User: What is the starting design, and how does it sit on its target?

Model: It is a 63-residue minibinder against a HEAT repeat domain-containing protein from Phycisphaerales. Every structure and outcome here is a prediction, with no measured affinity behind it.

Target: MKLEKRIPSGREKDQAAIELLERLREQLYSPNITIVRKSAFNLSWLQEDGLDILKEALFMDDSPHKTKCAAAYGLRKMRGRMKRMARQVLLEGTQSTNPEIAEVCLNALKVWDQKKTPAPPRPKAKRRKKQKRPRFEIRDIPQKGPAANRSKRSGRPANHK

Starting binder: SPPMSDPRLREVLEQLVAVMRTNSNEEAYEKIEKILDKAGLSDEEIITVFYELQAIMEKEENQ

The predicted pose of the binder on its target:
């Protein structure tokens, strides 16, 4: 496929930024998967311009499969304020009439959501006390200073086996 | 945009360059993410650092 030159967005700070974005965009279509994936990672840091380039590569029917997969990878690596927009692009892609695009986007969302799965809660191991139970007594004594807690409780039954 | 003369940005850039020189796979990318998360840079600072990183790495690839 032939890729037309990118039209600069106007957000680039100088000519070097324009040239870097064009090079990264072209590298998404390299035959070398390592170059493709590196480019997608680099674009994931470049905010709206990176998002636009990754979206273009993902939604182009003619993009190679590896280019679509790398674009979806780059979208799910975006961060900060770009995360919501990148997720919206992937969600839009799941509704594509092109089944390859829909599958790539569904797989990217599965990976994204696996990283957000919380671990099951587990109790914090903060207890360092041991209790010599069972005490008999004595939690009903009238004076309860802030220092002494001998109330009822606790000893519960001390089941000594 | 904050300039690259800022020592915080130079220090982060040097860490990222070191990672890229010694790694070329997903593990490098994870290290980069951890460095940037700890550095507390704004979005514009991150972009500035990342453009300079790319310029350095392109020069090394052309050698």
């Amino acid at each position: 496929m032939k890729l037309e030159k990118r039209i600069p967005s106007g957000r680039e700070k100088d000519q070097a930024a324009i040239e870097l974005l064009e090079r990264l965009r072209e590298q998404l279509y390299s035959p070398n998967i390592t170059i493709v994936r590196k480019s997608a990672f680099n674009l994931s840091w470049l905010q709206e311009d990176g998002l636009d380039i990754l979206k273009e590569a993902l939604f182009m029917d003619d993009s190679p499969h590896k280019t679509k997969c790398a674009a979806a990878y780059g979208l799910r690596k975006m961060r900060g304020r770009m995360k919501r927009m990148a997720r919206q692009v992937l969600l839009e892609g799941t509704q594509s009439t092109n089944p390859e695009i829909a599958e790539v986007c569904l797989n990217a969302l599965k990976v994204w959501d696996q990283k957000k799965t919380p671990a099951p809660p587990r109790p914090k191991a903060k207890r360092r006390k041991k209790q010599k139970r069972p005490r008999f007594e004595i939690r009903d004594i009238p004076q309860k200073g802030p220092a002494a807690n001998r109330s009822k409780r606790s000893g519960r039954p001390a089941n000594h086996k | 945009s904050p300039p690259m003369s800022d020592p915080r940005l130079r220090e982060v850039l040097e860490q990222l360059v070191a990672v890229m020189r010694t790694n070329s796979n997903e593990e490098a990318y994870e290290k980069i993410e951890k460095i940037l998360d700890k550095a507390g840079l704004s979005d514009e600072e991150i972009i500035t650092v990342f453009y300079e990183l790319q310029a350095i790495m392109e020069k090394e690839e052309n050698q």

The binder's second and third helices form the interface. Its Y29, I32, L36, I46 and F50 cover the target's F41 and W45, while its acidic E26, E33, D43, E58 and E61 pair with target arginines and lysines. Each mutant is compared with the reference, the best design so far.

User: Would E33K change how it binds?

Model: Yes, predicted binding is far weaker, with no reliable placement. Salt bridges to target K77 and R79 give way to a like charge, which probably repels them.

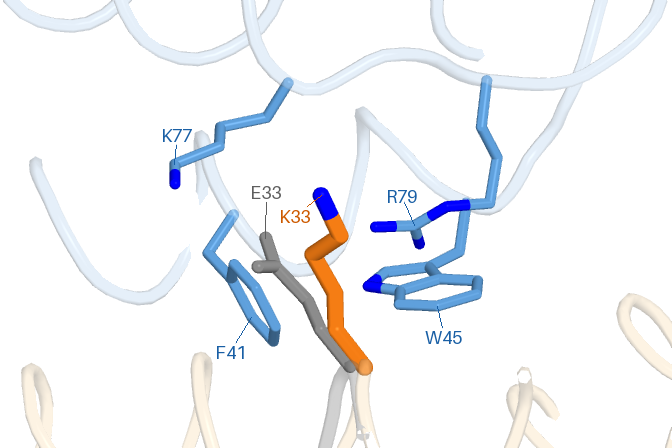
E33K overlaid on the earlier pose near target K77 and R79, with the old side chain gray, the new orange and target residues blue. These views use one predicted model apiece and draw its polar contacts as dashes; a bond that most other predictions lack is treated as absent in the text.

User: Suppose someone swaps in E26L. Is that an upgrade?

Model: No, a predicted downgrade, with an uncertain pose. Leucine cannot keep the salt bridge to target R37.

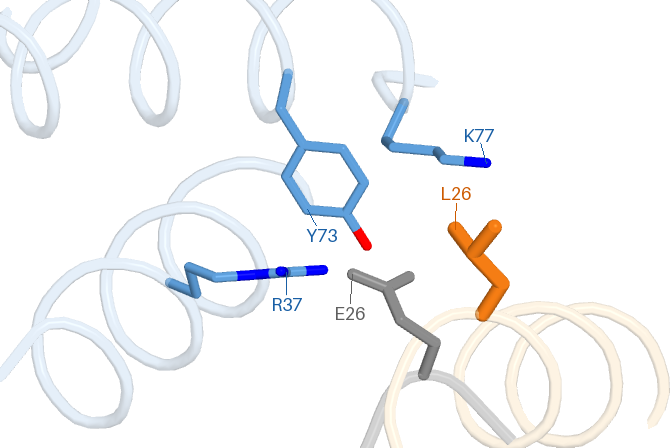
E26L near target R37 and Y73.

User: What does E61Q do to affinity?

Model: Nothing meaningful in the prediction. The bridge to target K38 goes, while contacts with target A16, L46 and Q47 appear elsewhere, so that bridge seems dispensable.

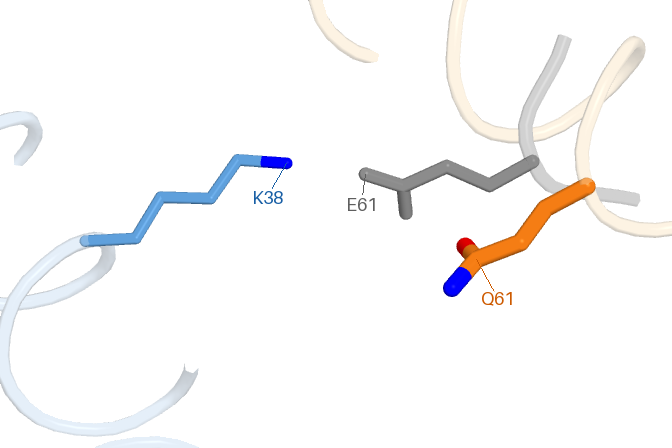
E61Q near target K38.

User: Is binding gained or reduced with E33W and E61D?

Model: Greatly reduced, computationally, and the pose is unresolved. Position 61 stays acidic, so I suspect the bulky tryptophan, which forfeits the bridges to target K77 and R79.

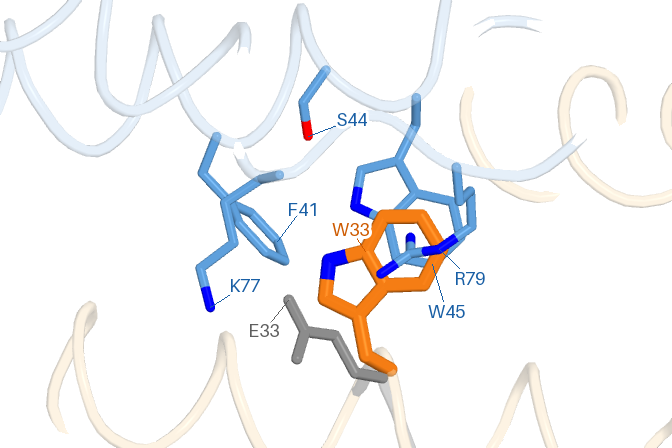
E33W overlaid on the earlier pose near target W45, K77 and R79.

User: Do E26N, D43L and Y51F make the binder less effective?

Model: Yes, predictably so in the model, and its placement is doubtful. The acids facing target R37 and R81 disappear along with the tyrosine hydroxyl, so the blame cannot be divided.

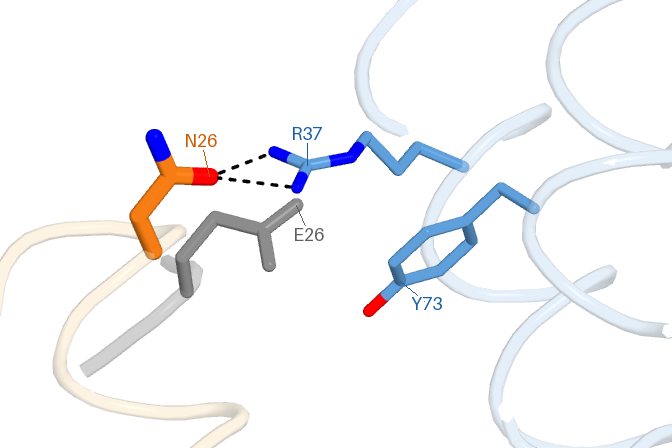
E26N near target R37 and Y73.

User: Would E26Y with F50L bind differently?

Model: Yes, far more weakly by prediction, without a dependable pose. The mutant loses the charge facing target R37 and the ring against target N42 and W45; either might matter.

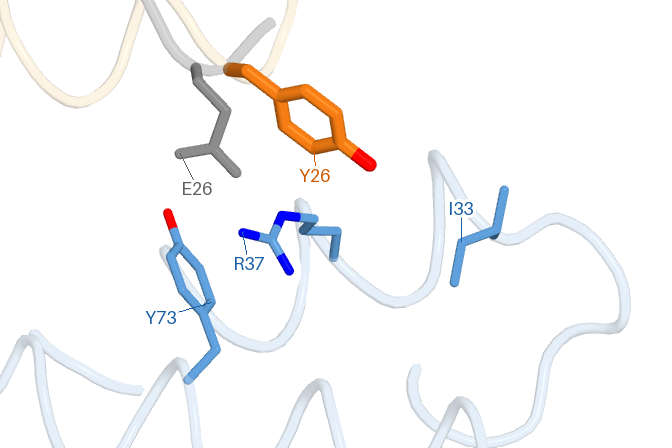
E26Y overlaid on the earlier pose near target R37 and Y73.

User: Are D43S and F50L an upgrade?

Model: More of a wash in the model, so the start remains the reference. In a shifted pose, serine trades the bridge to target R81 for a hydrogen bond to the target's W45 backbone, and leucine lies against target F41, N42 and W45. Leucine's adequacy here casts suspicion on E26Y in the previous mutant.

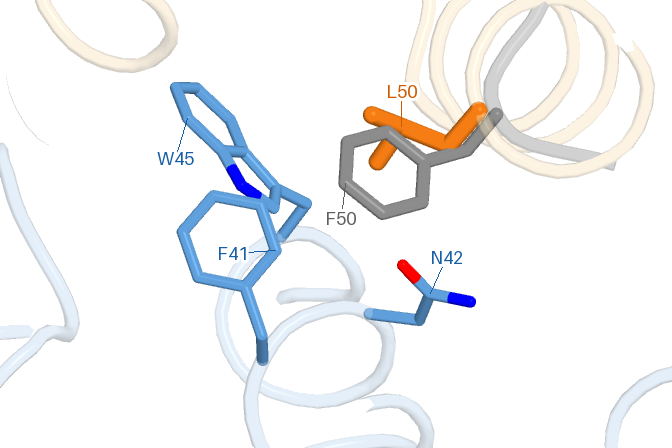
F50L near target F41, N42 and W45, with the old binder overlaid on the new pose.

User: What does L53F do to affinity?

Model: It raises predicted affinity greatly and becomes the reference. The leucine has no lasting target contact, but phenylalanine reaches target W45, as binder L16 and I32 now do. Fuller burial of that tryptophan is the likely benefit.

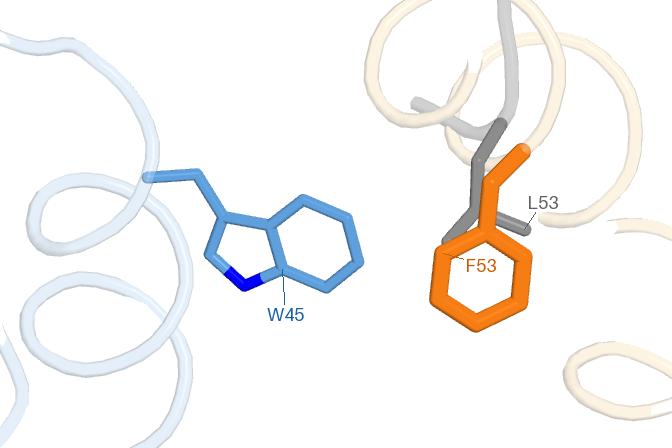
L53F beside target W45.

User: Is binding gained or reduced with I47F and Q54N?

Model: Gained, by prediction, so both are carried forward. The pose shifts, and position 47 moves from target L46 and Q47 to the hydrophobic A17, L21 and L46, a natural setting for a ring. Position 54 exchanges its hydrogen bond to target N42 for bonds to Q27 and K38. Binder L16 and I32 leave target W45, while binder E33 meets it. Neither substitution is tested alone.

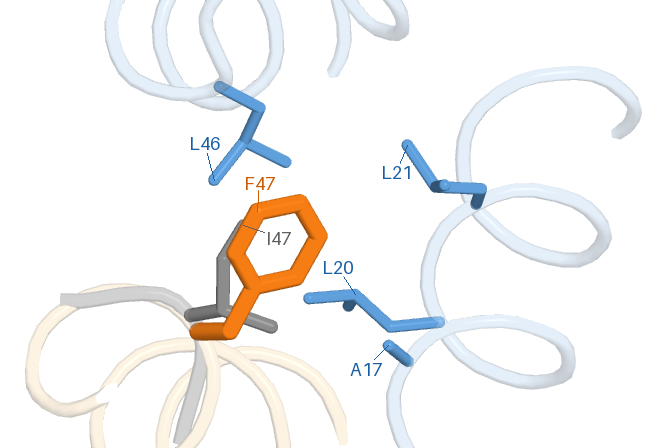
I47F near target A17, L21 and L46, with the old binder overlaid on the new pose.

User: Do Y29G and D43E make it less effective?

Model: Yes, in the model. Glycine gives up the hydrogen bond to the target's K38 backbone and most contact with F41, and may loosen its helix. E43 keeps the bridge to target R81 but not the hydrogen bond to Q47. Binder E26 also loses target R37.

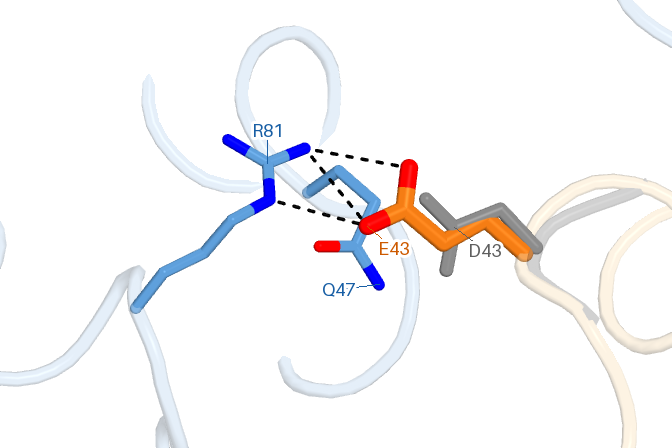
D43E near target Q47 and R81.

User: Would S1H, E26D and L36F change binding?

Model: Yes, it is expected to be far weaker. Binder H1 only grazes the target, while D26 and F36 keep target R37 and W45. However, the pose shifts and the binder's D37 loses its bridge to target R79, among other contacts, perhaps because the larger ring crowds the interface.

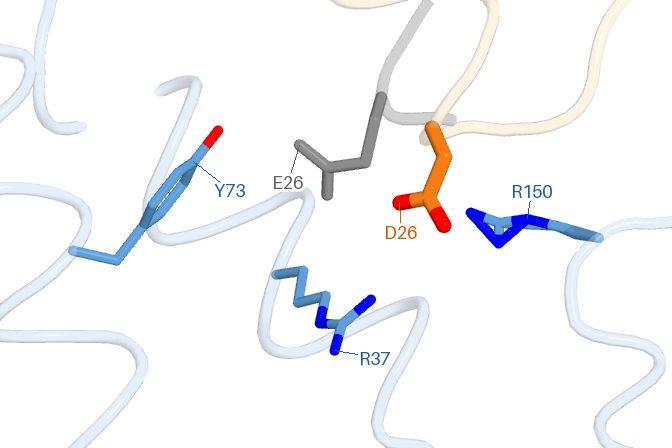
E26D near target R37 and Y73.

User: Are Y29V, E44G and E61A an upgrade?

Model: A predicted wash, so the reference stays. Valine still meets target F41, and binder M20 gains target K38. Losing the bridges to target K13 and R37, the K38 backbone bond and position 61's contact with target I35 has no evident net cost.

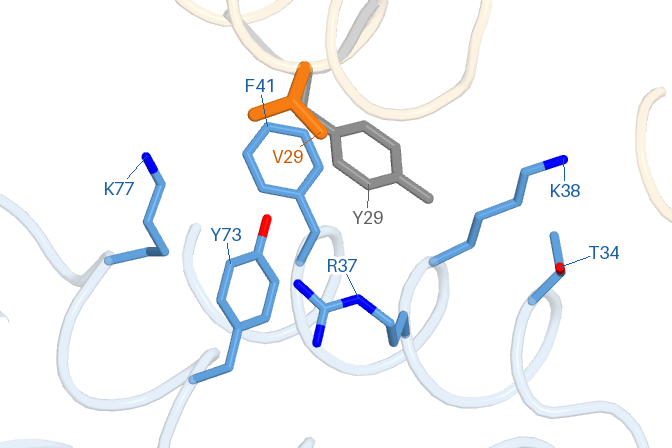
Y29V near target K38 and F41.

User: What do E26D, E33M and E44D do to affinity?

Model: They lower computed affinity sharply. Methionine still covers target F41 and W45 but cannot pair with K77. In a shifted pose, the shorter aspartates lose their bridges to target R37 and K13, and binder D43 loses target R81. The combined loss of charge pairing is a plausible cause.

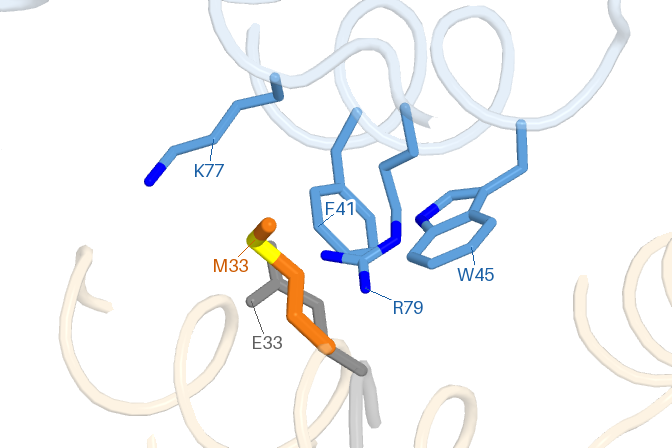
E33M near target F41, W45 and K77.

User: Is binding gained or reduced with N25F?

Model: Reduced, in the prediction. Asparagine only brushes target T34, whereas the ring rests against target R37. Binder Y29 loses its bond to the target's K38 backbone, possibly because the neighboring rings compete for room.

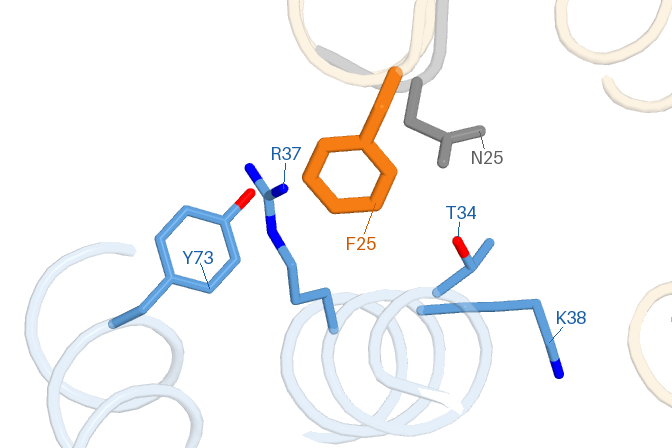
N25F near target T34, R37 and K38.

User: Does Y29T make it less effective?

Model: Yes, much less, as modelled. Threonine keeps target F41, but the K38 backbone bond and binder E26's bridge to target R37 vanish. The valine mutant tolerates the same losses, so contacts do not explain the drop.

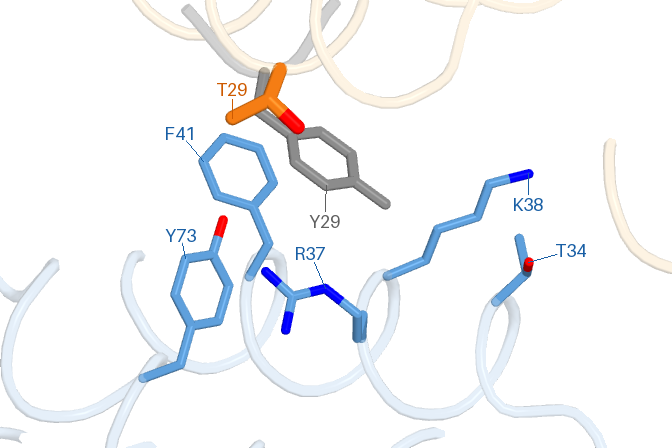
Y29T near target R37, K38 and F41.

User: Would S1A, F50Y and E61L bind differently?

Model: Yes, far more weakly, the prediction says. Position 1 loses only a glancing contact, L61 keeps target I35, and Y50 keeps target N42 and W45 while adding a hydrogen bond to N42 and contact with L46. Burying a hydroxyl might be costly, but the contacts show no clear cause.

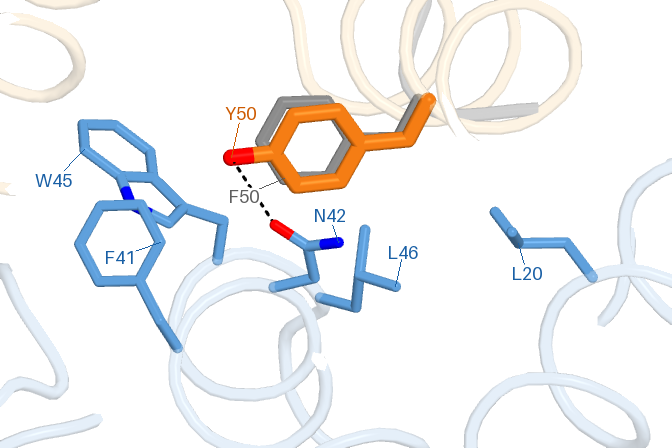
F50Y near target N42, W45 and L46.

User: Are Y29Q, E33K and F50I an upgrade?

Model: No, a large predicted downgrade, with no trustworthy pose. The rings against target F41 and W45 go, and lysine again faces target K77, a substitution already damaging on its own.

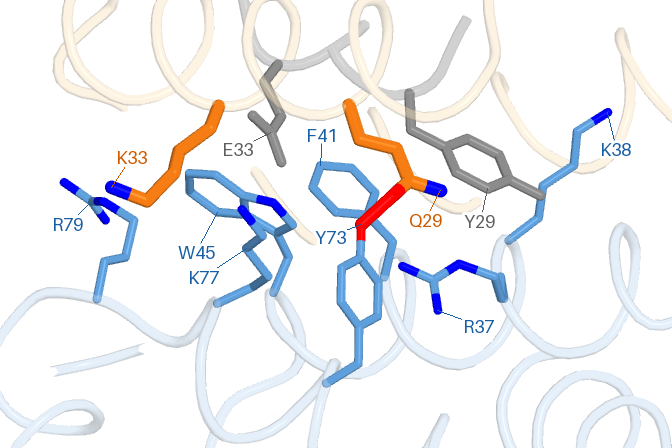
Y29Q and E33K near target F41, K77 and R79.

User: What do D37L, F47R and N54H do to affinity?

Model: They lower expected affinity greatly, and the pose moves. Leucine drops the bridge to target R79. Arginine leaves the hydrophobic patch, bonding to target Q47 but nearing the like-charged R81. Histidine touches target L20, L24 and N42 without asparagine's hydrogen bonds. All could contribute.

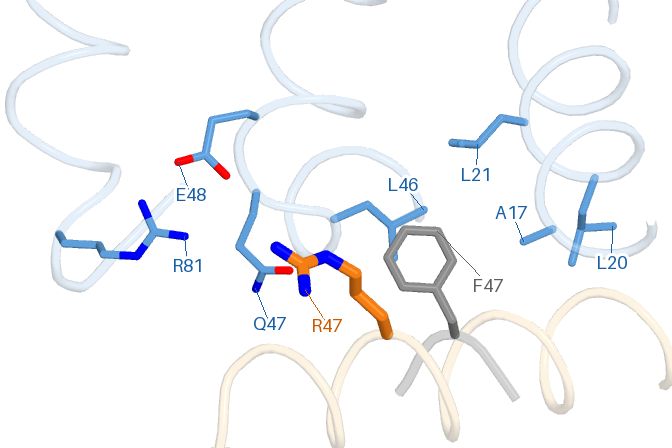
F47R near target L21, L46, Q47 and R81.

User: Is binding gained or reduced with N25F, Y29T and A55K?

Model: Gained, by prediction, and this mutant becomes the reference. F25 now lies against target R37, K38 and Y73, T29 keeps target F41, and binder M20 reaches target K38. N25F and Y29T each hurt alone, so the smaller threonine may make room for the ring. K55 replaces a faint contact with target R23 and has no stable partner, though its contribution cannot be excluded.

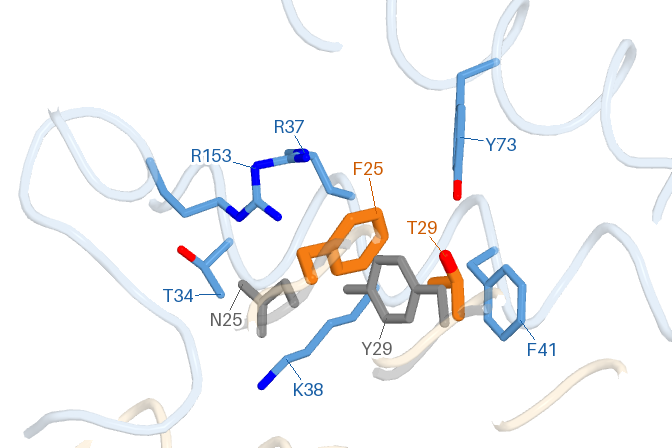
Y29T and N25F near target R37, K38, F41 and Y73.

User: Which design is best overall?

Model: That last mutant, carrying N25F, Y29T, I47F, L53F, Q54N and A55K. Its interface is confidently modelled, and it is predicted to bind far better than the start.

Final binder: SPPMSDPRLREVLEQLVAVMRTNSFEEATEKIEKILDKAGLSDEEIFTVFYEFNKIMEKEENQ

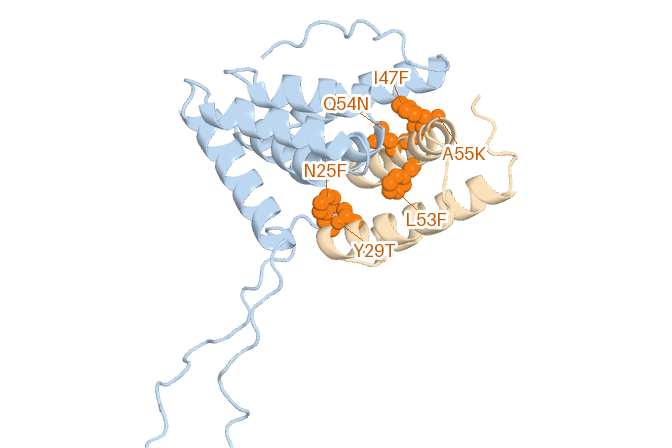
The final complex, with the target pale blue, the binder pale orange and side chains differing from the start as orange spheres.

User: What does this target want from a binder?

Model: The predictions favor a hydrophobic center ringed by acids. Binder positions 29, 32, 36, 46 and 50 cover target F41 and W45 with largely nonpolar side chains. Phenylalanine at 53 gives the clearest single gain, although its W45 contact is not evident in the final model. Binder F47 suits the patch around target L21, together with N54 bonding to target Q27. A ring at 25 is favored only in the combination with T29 and K55.

Around the rim, the predictions favor keeping binder E33 opposite target K77, E26 opposite R37 and probably D37 opposite R79. Binder positions 43, 44 and 61 look more tolerant. They disfavor positive charge at 33 and probably 47, and warn more tentatively against glycine at 29, phenylalanine at 36 and tyrosine at 50, each seen only alongside other substitutions.